The target is a putative uroporphyrin-III c-methyltransferase from Lactobacillales.

Target sequence: MTKIKLVRIYEHEQPAGYRILVDRLWPRGKSKKDANLDEWVKEIGPSTELRKWFNHDDTKYPEFRQKYIAELEHNPVTVSFVTRVKDELAKQDVLFLYGAKNKEHNQAVVLKEYVEQRL

Starting minibinder: NLKKGMSPNFLKLYEELEDDVKEMAEEAGKEYGVDAKFLYNKVLKVFEKYIRKLMKIDPNDKAAKEEIEMNMYIAIGKKLDKSAKKESKRLSQ

This is the structural model for those sequences.
Amino acid sequence: MTKIKLVRIYEHEQPAGYRILVDRLWPRGKSKKDANLDEWVKEIGPSTELRKWFNHDDTKYPEFRQKYIAELEHNPVTVSFVTRVKDELAKQDVLFLYGAKNKEHNQAVVLKEYVEQRL
Amino acid sequence: NLKKGMSPNFLKLYEELEDDVKEMAEEAGKEYGVDAKFLYNKVLKVFEKYIRKLMKIDPNDKAAKEEIEMNMYIAIGKKLDKSAKKESKRLSQ
Repeated sequence: MTKIKLVRIYEHEQPAGYRILVDRLWPRGKSKKDANLDEWVKEIGPSTELRKWFNHDDTKYPEFRQKYIAELEHNPVTVSFVTRVKDELAKQDVLFLYGAKNKEHNQAVVLKEYVEQRL
Repeated sequence: NLKKGMSPNFLKLYEELEDDVKEMAEEAGKEYGVDAKFLYNKVLKVFEKYIRKLMKIDPNDKAAKEEIEMNMYIAIGKKLDKSAKKESKRLSQ
């Protein structure tokens, strides 16, 4: 049974699967070769305004989650992104790649939850 | 000047990319203890170079657009790290 996995792009060990970068910004220090992406879907990430407001402040994470979900519900690329992930899960694991240091409180966690509820 | 001849759709793209580059400069500045405005100024010519490349392609050529944008982020990230490291060393002396 395939699943969505969250993988920090800077981790030494990178599991096998379909590699989607879900950050708005390219991970500093990564070349195209080293990132080895199948897709970069920067448009699925939180808005610039939301990222600046959150500013990696873990105390804001519950509100950040609610705001990002609201952005996803109104984002024109959300439906196609969910469909793409669903189609790829029929073949292999899908990796949501992210750069944030906090593995528990970042946008990729929210996105994974959002997509899984709609599979 | 550079913005003067842009279509509304291209202007929107330009502003989104400008915000991204400013955010990258802020993050590098925070990481190295260097002023973000200084770092943004160091990469401005690189940013404008890639904007000119984007202005030259067929707006419907999605593959060319994505490749130019990715190369821009990579180049700017490299320049930011190099500039921030150099300035950080200068300030610590």

All structures and binding outcomes below come from computation, and none has been measured.

Swapping A28→M and Y73→L in the binder is expected to lower affinity sharply compared with the starting design, our initial baseline. In helix 1, M28 rests against target R28 just as alanine did. In helix 3, Y73 lay against target W26, W40 and K42, whereas leucine loses W26. Giving up an aromatic ring beside the tryptophans is a plausible cost, though the swaps cannot be judged separately.

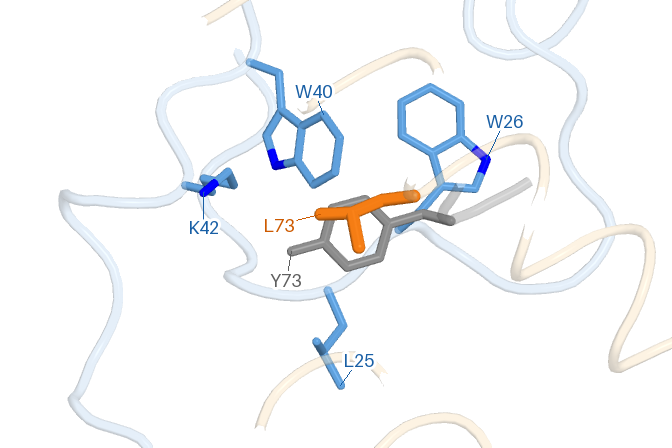
Y73→L near target L25, W26, W40 and K42, with the old side chain gray, the new one orange and target residues blue. Dashes in these pictures mark polar contacts in a single prediction; the text goes by what most predictions agree on, which may be fewer bonds.

Here is the call for D20→L with I74→S: predicted binding is far down. Binder D20 touched target R24 and L25 and formed a salt bridge with R51; leucine keeps only L25. Serine at 74 still meets target W26 and hydrogen-bonds to the K30 backbone, but leaves K32. The mutant probably suffers from putting a greasy group where a polar one fits, and the reverse.

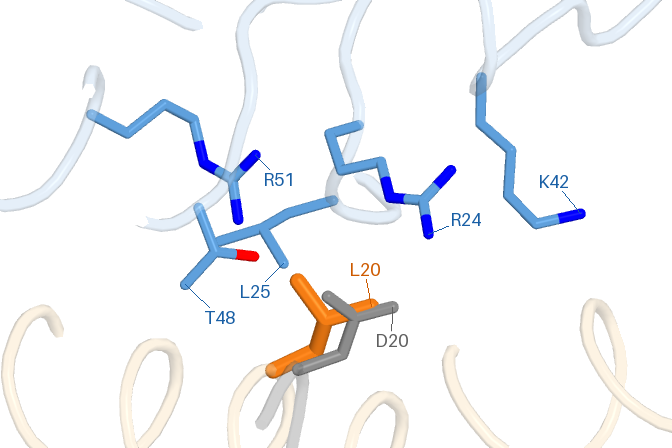
D20→L near target R24, L25, T48 and R51.

E23→L and I74→M, applied to this binder, yield a looser binder in the model. Binder E23 lay against target L25 and paired with R51, while leucine turns to K52 instead. Methionine keeps target W26 but trades K32 for S31. The lost charge pair and the shifted packing could each contribute.

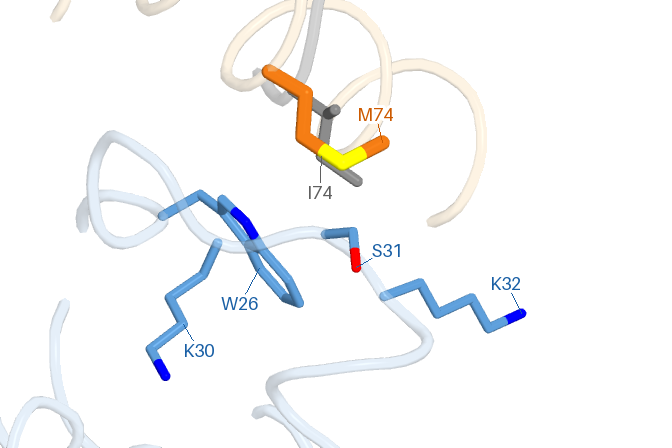
I74→M near target W26, S31 and K32.

Following E23→K and E26→A, the target is predicted to be bound less well than by the baseline. Binder E26 only grazed target K52, so alanine gives up little direct contact. Lysine at 23, however, replaces the salt bridge to target R51 with a positive charge close to that arginine, making repulsion the likelier explanation.

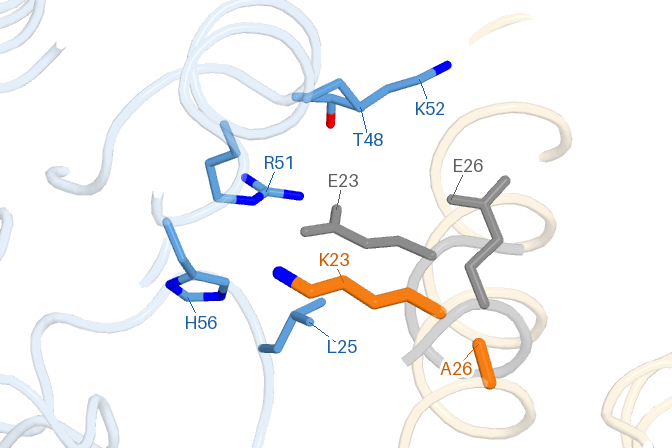
E23→K and E26→A near target L25, R51 and K52.

Once E69→Q and M70→F are made, the modelled interaction is badly undermined. Glutamine reduces the salt bridge with target K42 to a hydrogen bond, and binder E67 loses its pairing with target K32. Phenylalanine touches the same target residues as M70 did: W26, K32 and W40. A rigid ring may fit there less comfortably than flexible methionine, but the contacts do not show this.

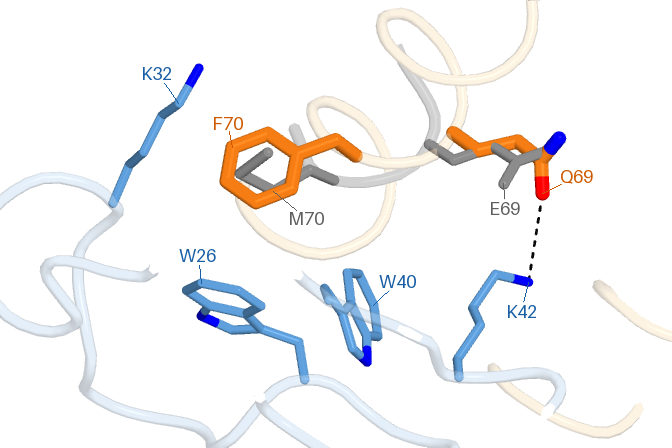
M70→F and E69→Q near target W26, K32, W40 and K42.

The binder swaps D19→Q and Y73→L are expected to lower affinity. Position 19 stays peripheral, brushing target K52 instead of T48. Leucine at 73 now holds only target W40, losing W26 and K42. Both mutants containing L73 lose its W26 contact, which strengthens the inference that the tyrosine's reach matters.

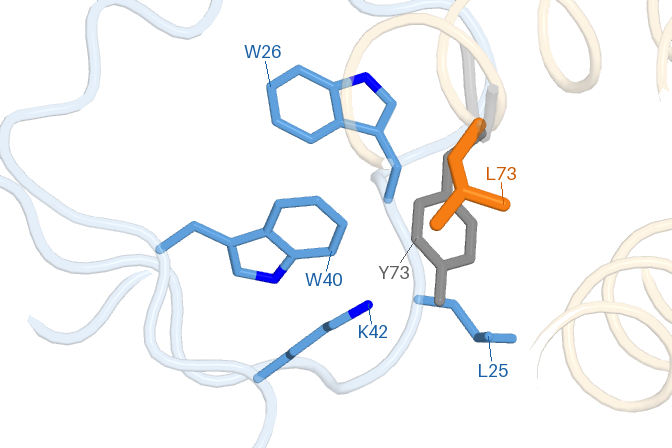
Y73→L near target W26, W40 and K42.

For M70→K with I74→V, the call is that predicted binding is down. Valine retains isoleucine's contacts with target W26 and K32. Lysine at 70 keeps target K32 and W40 but loses W26, and it brings a positive charge beside a target lysine. That looks a poor substitute for methionine's nonpolar chain, even though binder N71 gains a hydrogen bond to target K32.

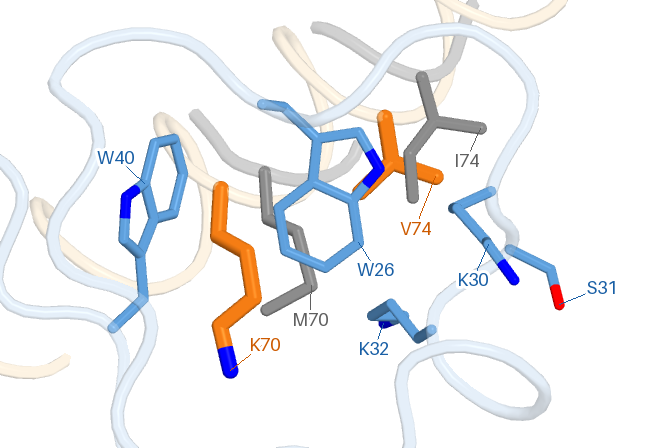
M70→K and I74→V near target W26, K32 and W40.

Applied together, D20→G and Y73→R yield a much looser binder by prediction. Glycine has no side chain to offer target R24 or R51, hardly reaches L25, and tends to destabilize helices. Arginine at 73 still lies against target W26 and W40 but loses K42, whose charge it shares. Evidently, reaching the tryptophans is not enough to rescue this mutant.

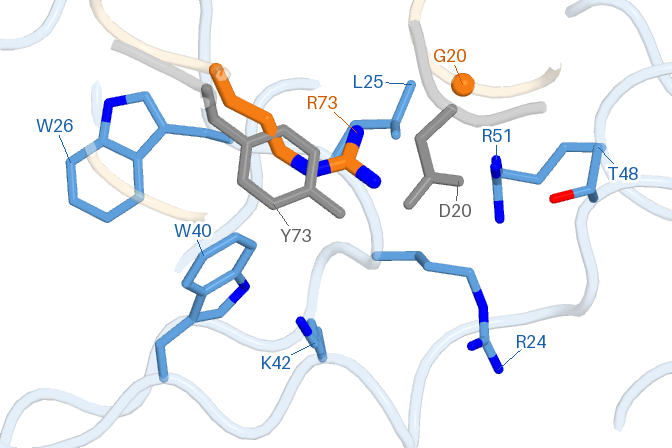
Y73→R and D20→G near target R24, L25, W26, W40, K42 and R51.

After A28→Y and E69→M, the model has the target bound worse than by the baseline. Tyrosine meets target R28, as alanine did, but binder D81 loses its salt bridge to that arginine, perhaps through crowding. Methionine at 69 cannot pair with target K42 and only skims it. Binder D20 picks up a salt bridge to that lysine, apparently without making up the difference.

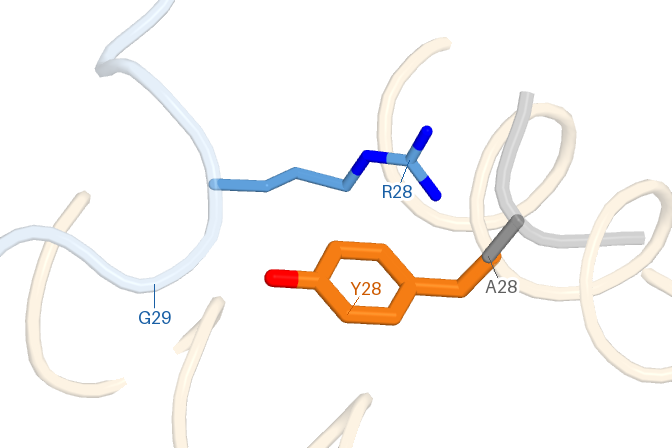
A28→Y near target R28 and G29.

With E31→A and M70→H in place, the computed interaction is greatly weakened. Alanine removes the salt bridge from binder position 31 to target R28. Histidine stays against target W26 and W40 but loses K32. Either swap could be responsible, although phenylalanine, lysine and histidine at 70 have now all appeared in mutants that fall behind.

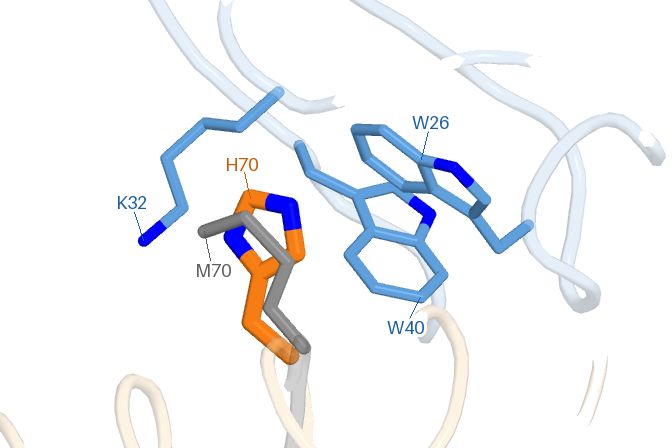
M70→H near target W26, K32 and W40.

E23→S and M24→K in the binder are expected to leave affinity about intact. Serine gives up glutamate's contacts with target L25 and R51. Lysine keeps methionine's contact with target L25 and adds a hydrogen bond to the W26 backbone, while binder D19 and E27 gain salt bridges to target K52 and R28, respectively. These gains may offset the loss, suggesting that E23 is useful but replaceable. The baseline stays as it is.

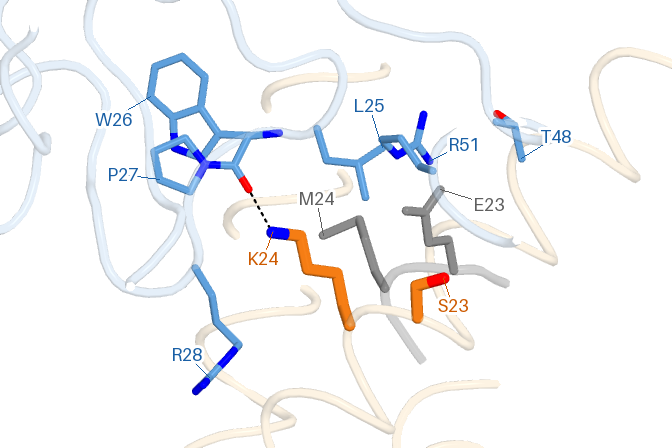
M24→K and E23→S near target L25, W26, R28 and R51.

Here is the call for D20→N with D81→N: predicted binding is up. N20 keeps target L25, leaves R24, and replaces the R51 salt bridge with hydrogen bonds to T48 and R51. In helix 3, N81 exchanges a salt bridge to target R28 for a hydrogen bond and packing against it. Binder L80 also settles against that arginine, and binder D19 pairs with target K52, although binder E67 loses its bridge to target K32.

Asparagine is about the size of aspartate but can both donate and accept hydrogen bonds, and it costs less to withdraw from water. That may explain why neutral groups suit these spots beside arginines, though neither swap is tested alone. This mutant becomes the baseline, and both asparagines carry forward.

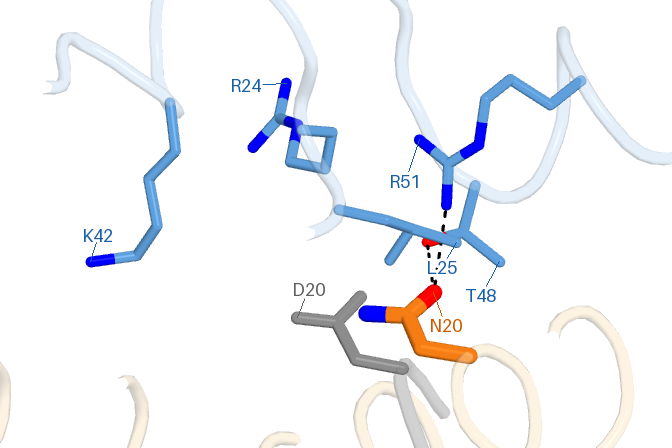
D20→N near target R24, L25, T48 and R51.

E31→R and E66→L, applied to the new baseline, yield a looser binder in the calculation. Leucine removes a negative charge near target E43 and nestles against W40 and K42, which looks helpful. But arginine at 31 turns a salt bridge with target R28 into a meeting of like charges, and binder N20 loses its hydrogen bond to target T48. The charge reversal is the more obvious suspect.

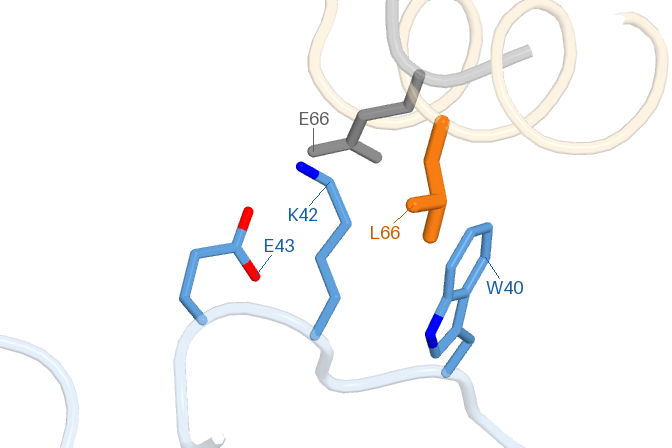
E66→L near target W40, K42 and E43.

Following A28→E and E31→I, the target is expected to be held less tightly than by the baseline. The salt bridge to target R28 moves from binder position 31 to 28, and isoleucine leans against the arginine. Meanwhile, binder L80 loses contact with it and binder N81 loses its hydrogen bond. Where the acid sits seems to matter, since relocating it accompanies a disturbance of the surrounding contacts.

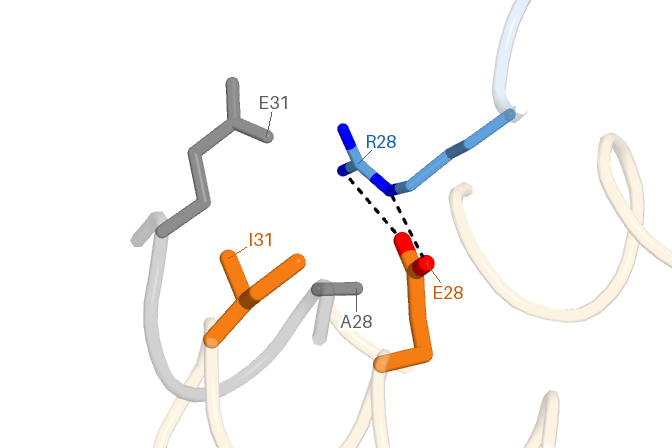
A28→E and E31→I near target R28.

Once I74→Q and N81→E are made, the predicted interaction is severely undermined. Glutamine keeps target W26 and adds S31 and a hydrogen bond to the K32 backbone. Glutamate forms a salt bridge to target R28 in place of asparagine's hydrogen bond and packing. The contacts alone do not explain so large a drop, but burying a polar group where isoleucine sat could be costly.

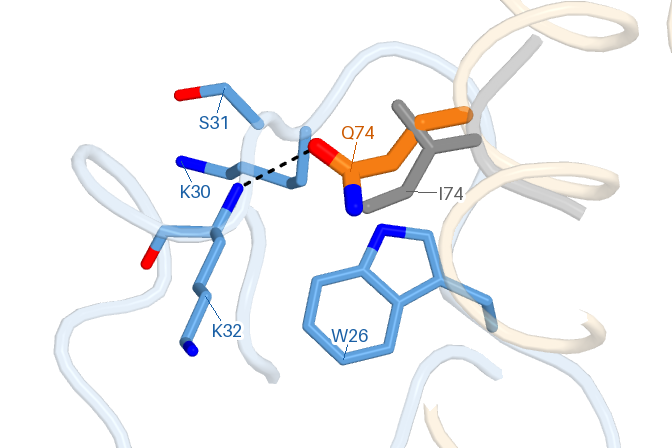
I74→Q near target W26, S31 and K32.

E31→D and N60→K in the binder should leave predicted affinity essentially unchanged. Aspartate preserves the salt bridge to target R28 and also reaches K101, with no evident net benefit. Position 60 lies in a binder loop and makes no lasting target contact with either side chain. Neither swap is kept.

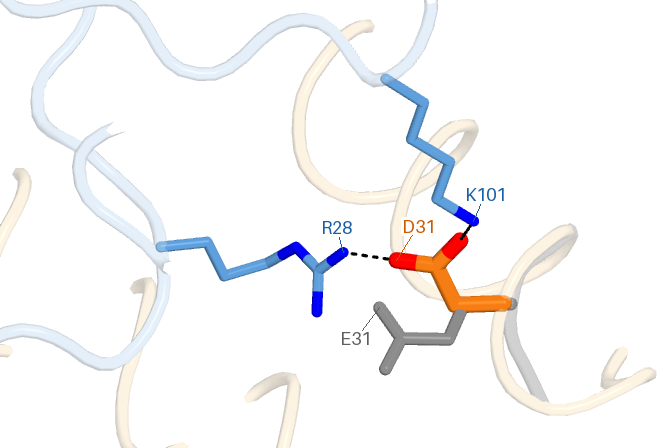
E31→D near target R28 and K101.

The call for E27→D with E66→D is that computed binding is up. In helix 1, D27 keeps the hydrogen bond to target H56 that glutamate made. In helix 3, D66 remains near the like charge of target E43 but gains a salt bridge to K42, and binder K62 now pairs with target E43. Shortening the acids may let the charges line up better across this mixed patch, though the credit belongs to the pair. This mutant becomes the baseline.

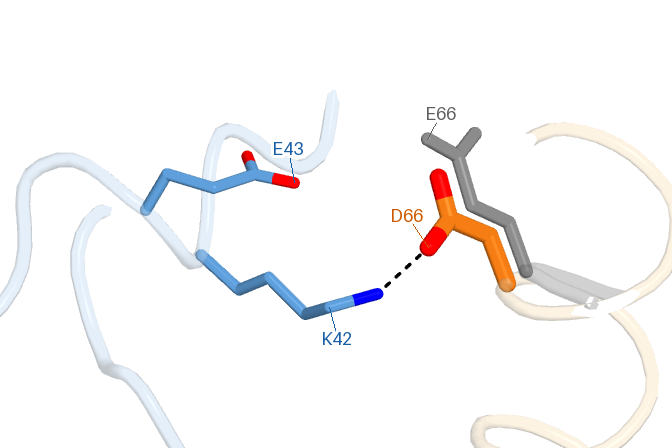
E66→D near target K42 and E43.

M24→L and E31→D, applied to this baseline, yield a binder modelled as roughly its equal. Leucine sits against target L25, where methionine had only brushed L25 and R28. Aspartate again bridges to target R28 and K101. Either acid seems to serve at binder position 31, and the baseline is unchanged.

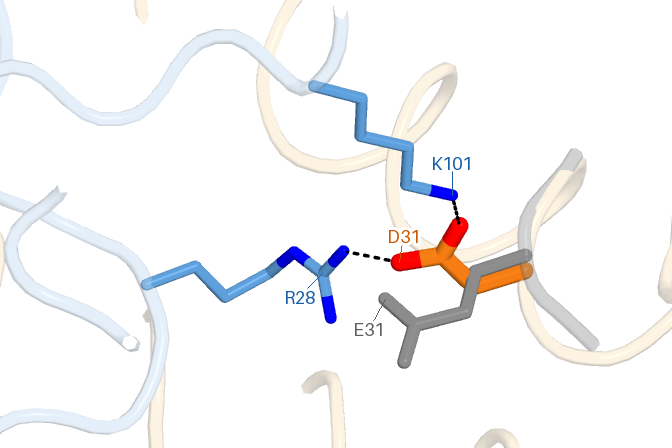
E31→D near target R28 and K101.

Following E23→K and A28→V, the target is predicted to be bound far worse than by the baseline. Lysine abandons target L25 and R51 for a hydrogen bond to N55, so once again it cannot replace the acid's pairing. Valine keeps contact with target R28, but binder L80 loses its own, hinting at crowding. Valine is also less suited to a helix than alanine.

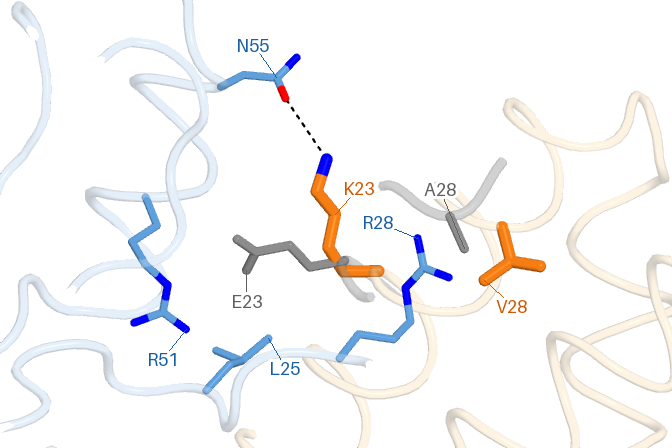
E23→K and A28→V near target L25, R28, R51 and N55.

The best design overall carries D20→N, E27→D, E66→D and D81→N. It is predicted to bind better than the starting design, and its interface is modelled with confidence.

Final sequence: NLKKGMSPNFLKLYEELEDNVKEMAEDAGKEYGVDAKFLYNKVLKVFEKYIRKLMKIDPNDKAAKDEIEMNMYIAIGKKLNKSAKKESKRLSQ

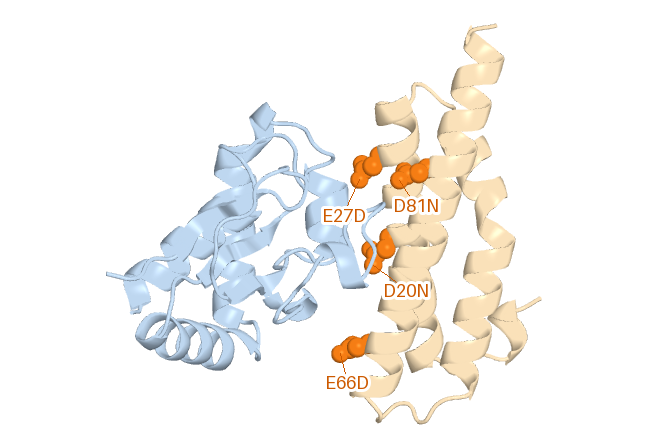
The final complex, with the target pale blue, the binder pale orange and the side chains that differ from the start as orange spheres.

The predictions favor a nonpolar core in binder helix 3, against target W26, W40 and the side chain of K32. Flexible M70, aromatic Y73 and branched I74 supply it. Every mutant altering one of them falls behind, including those with other hydrophobic side chains, so shape probably matters as well as greasiness.

Around that core, the predictions favor well-placed polar groups. Target R28 is best served by an acid at binder position 31, a small alanine at 28, and L80 and N81 alongside. Near target L25, T48, R51 and K52, the preferred binder set is N20 with acidic D19 and E23, while binder D27 reaches target H56. Binder D66, E69 and K62 complement target K42 and E43. Binder position 24 is more forgiving.

They argue against positive charges at binder positions 23 and 31, larger side chains at 28, loss of the acid at 69, and polar replacements in the core. Because the swaps come in pairs, these preferences remain inferences, but both predicted gains arise from conservative changes to polar residues around an untouched core.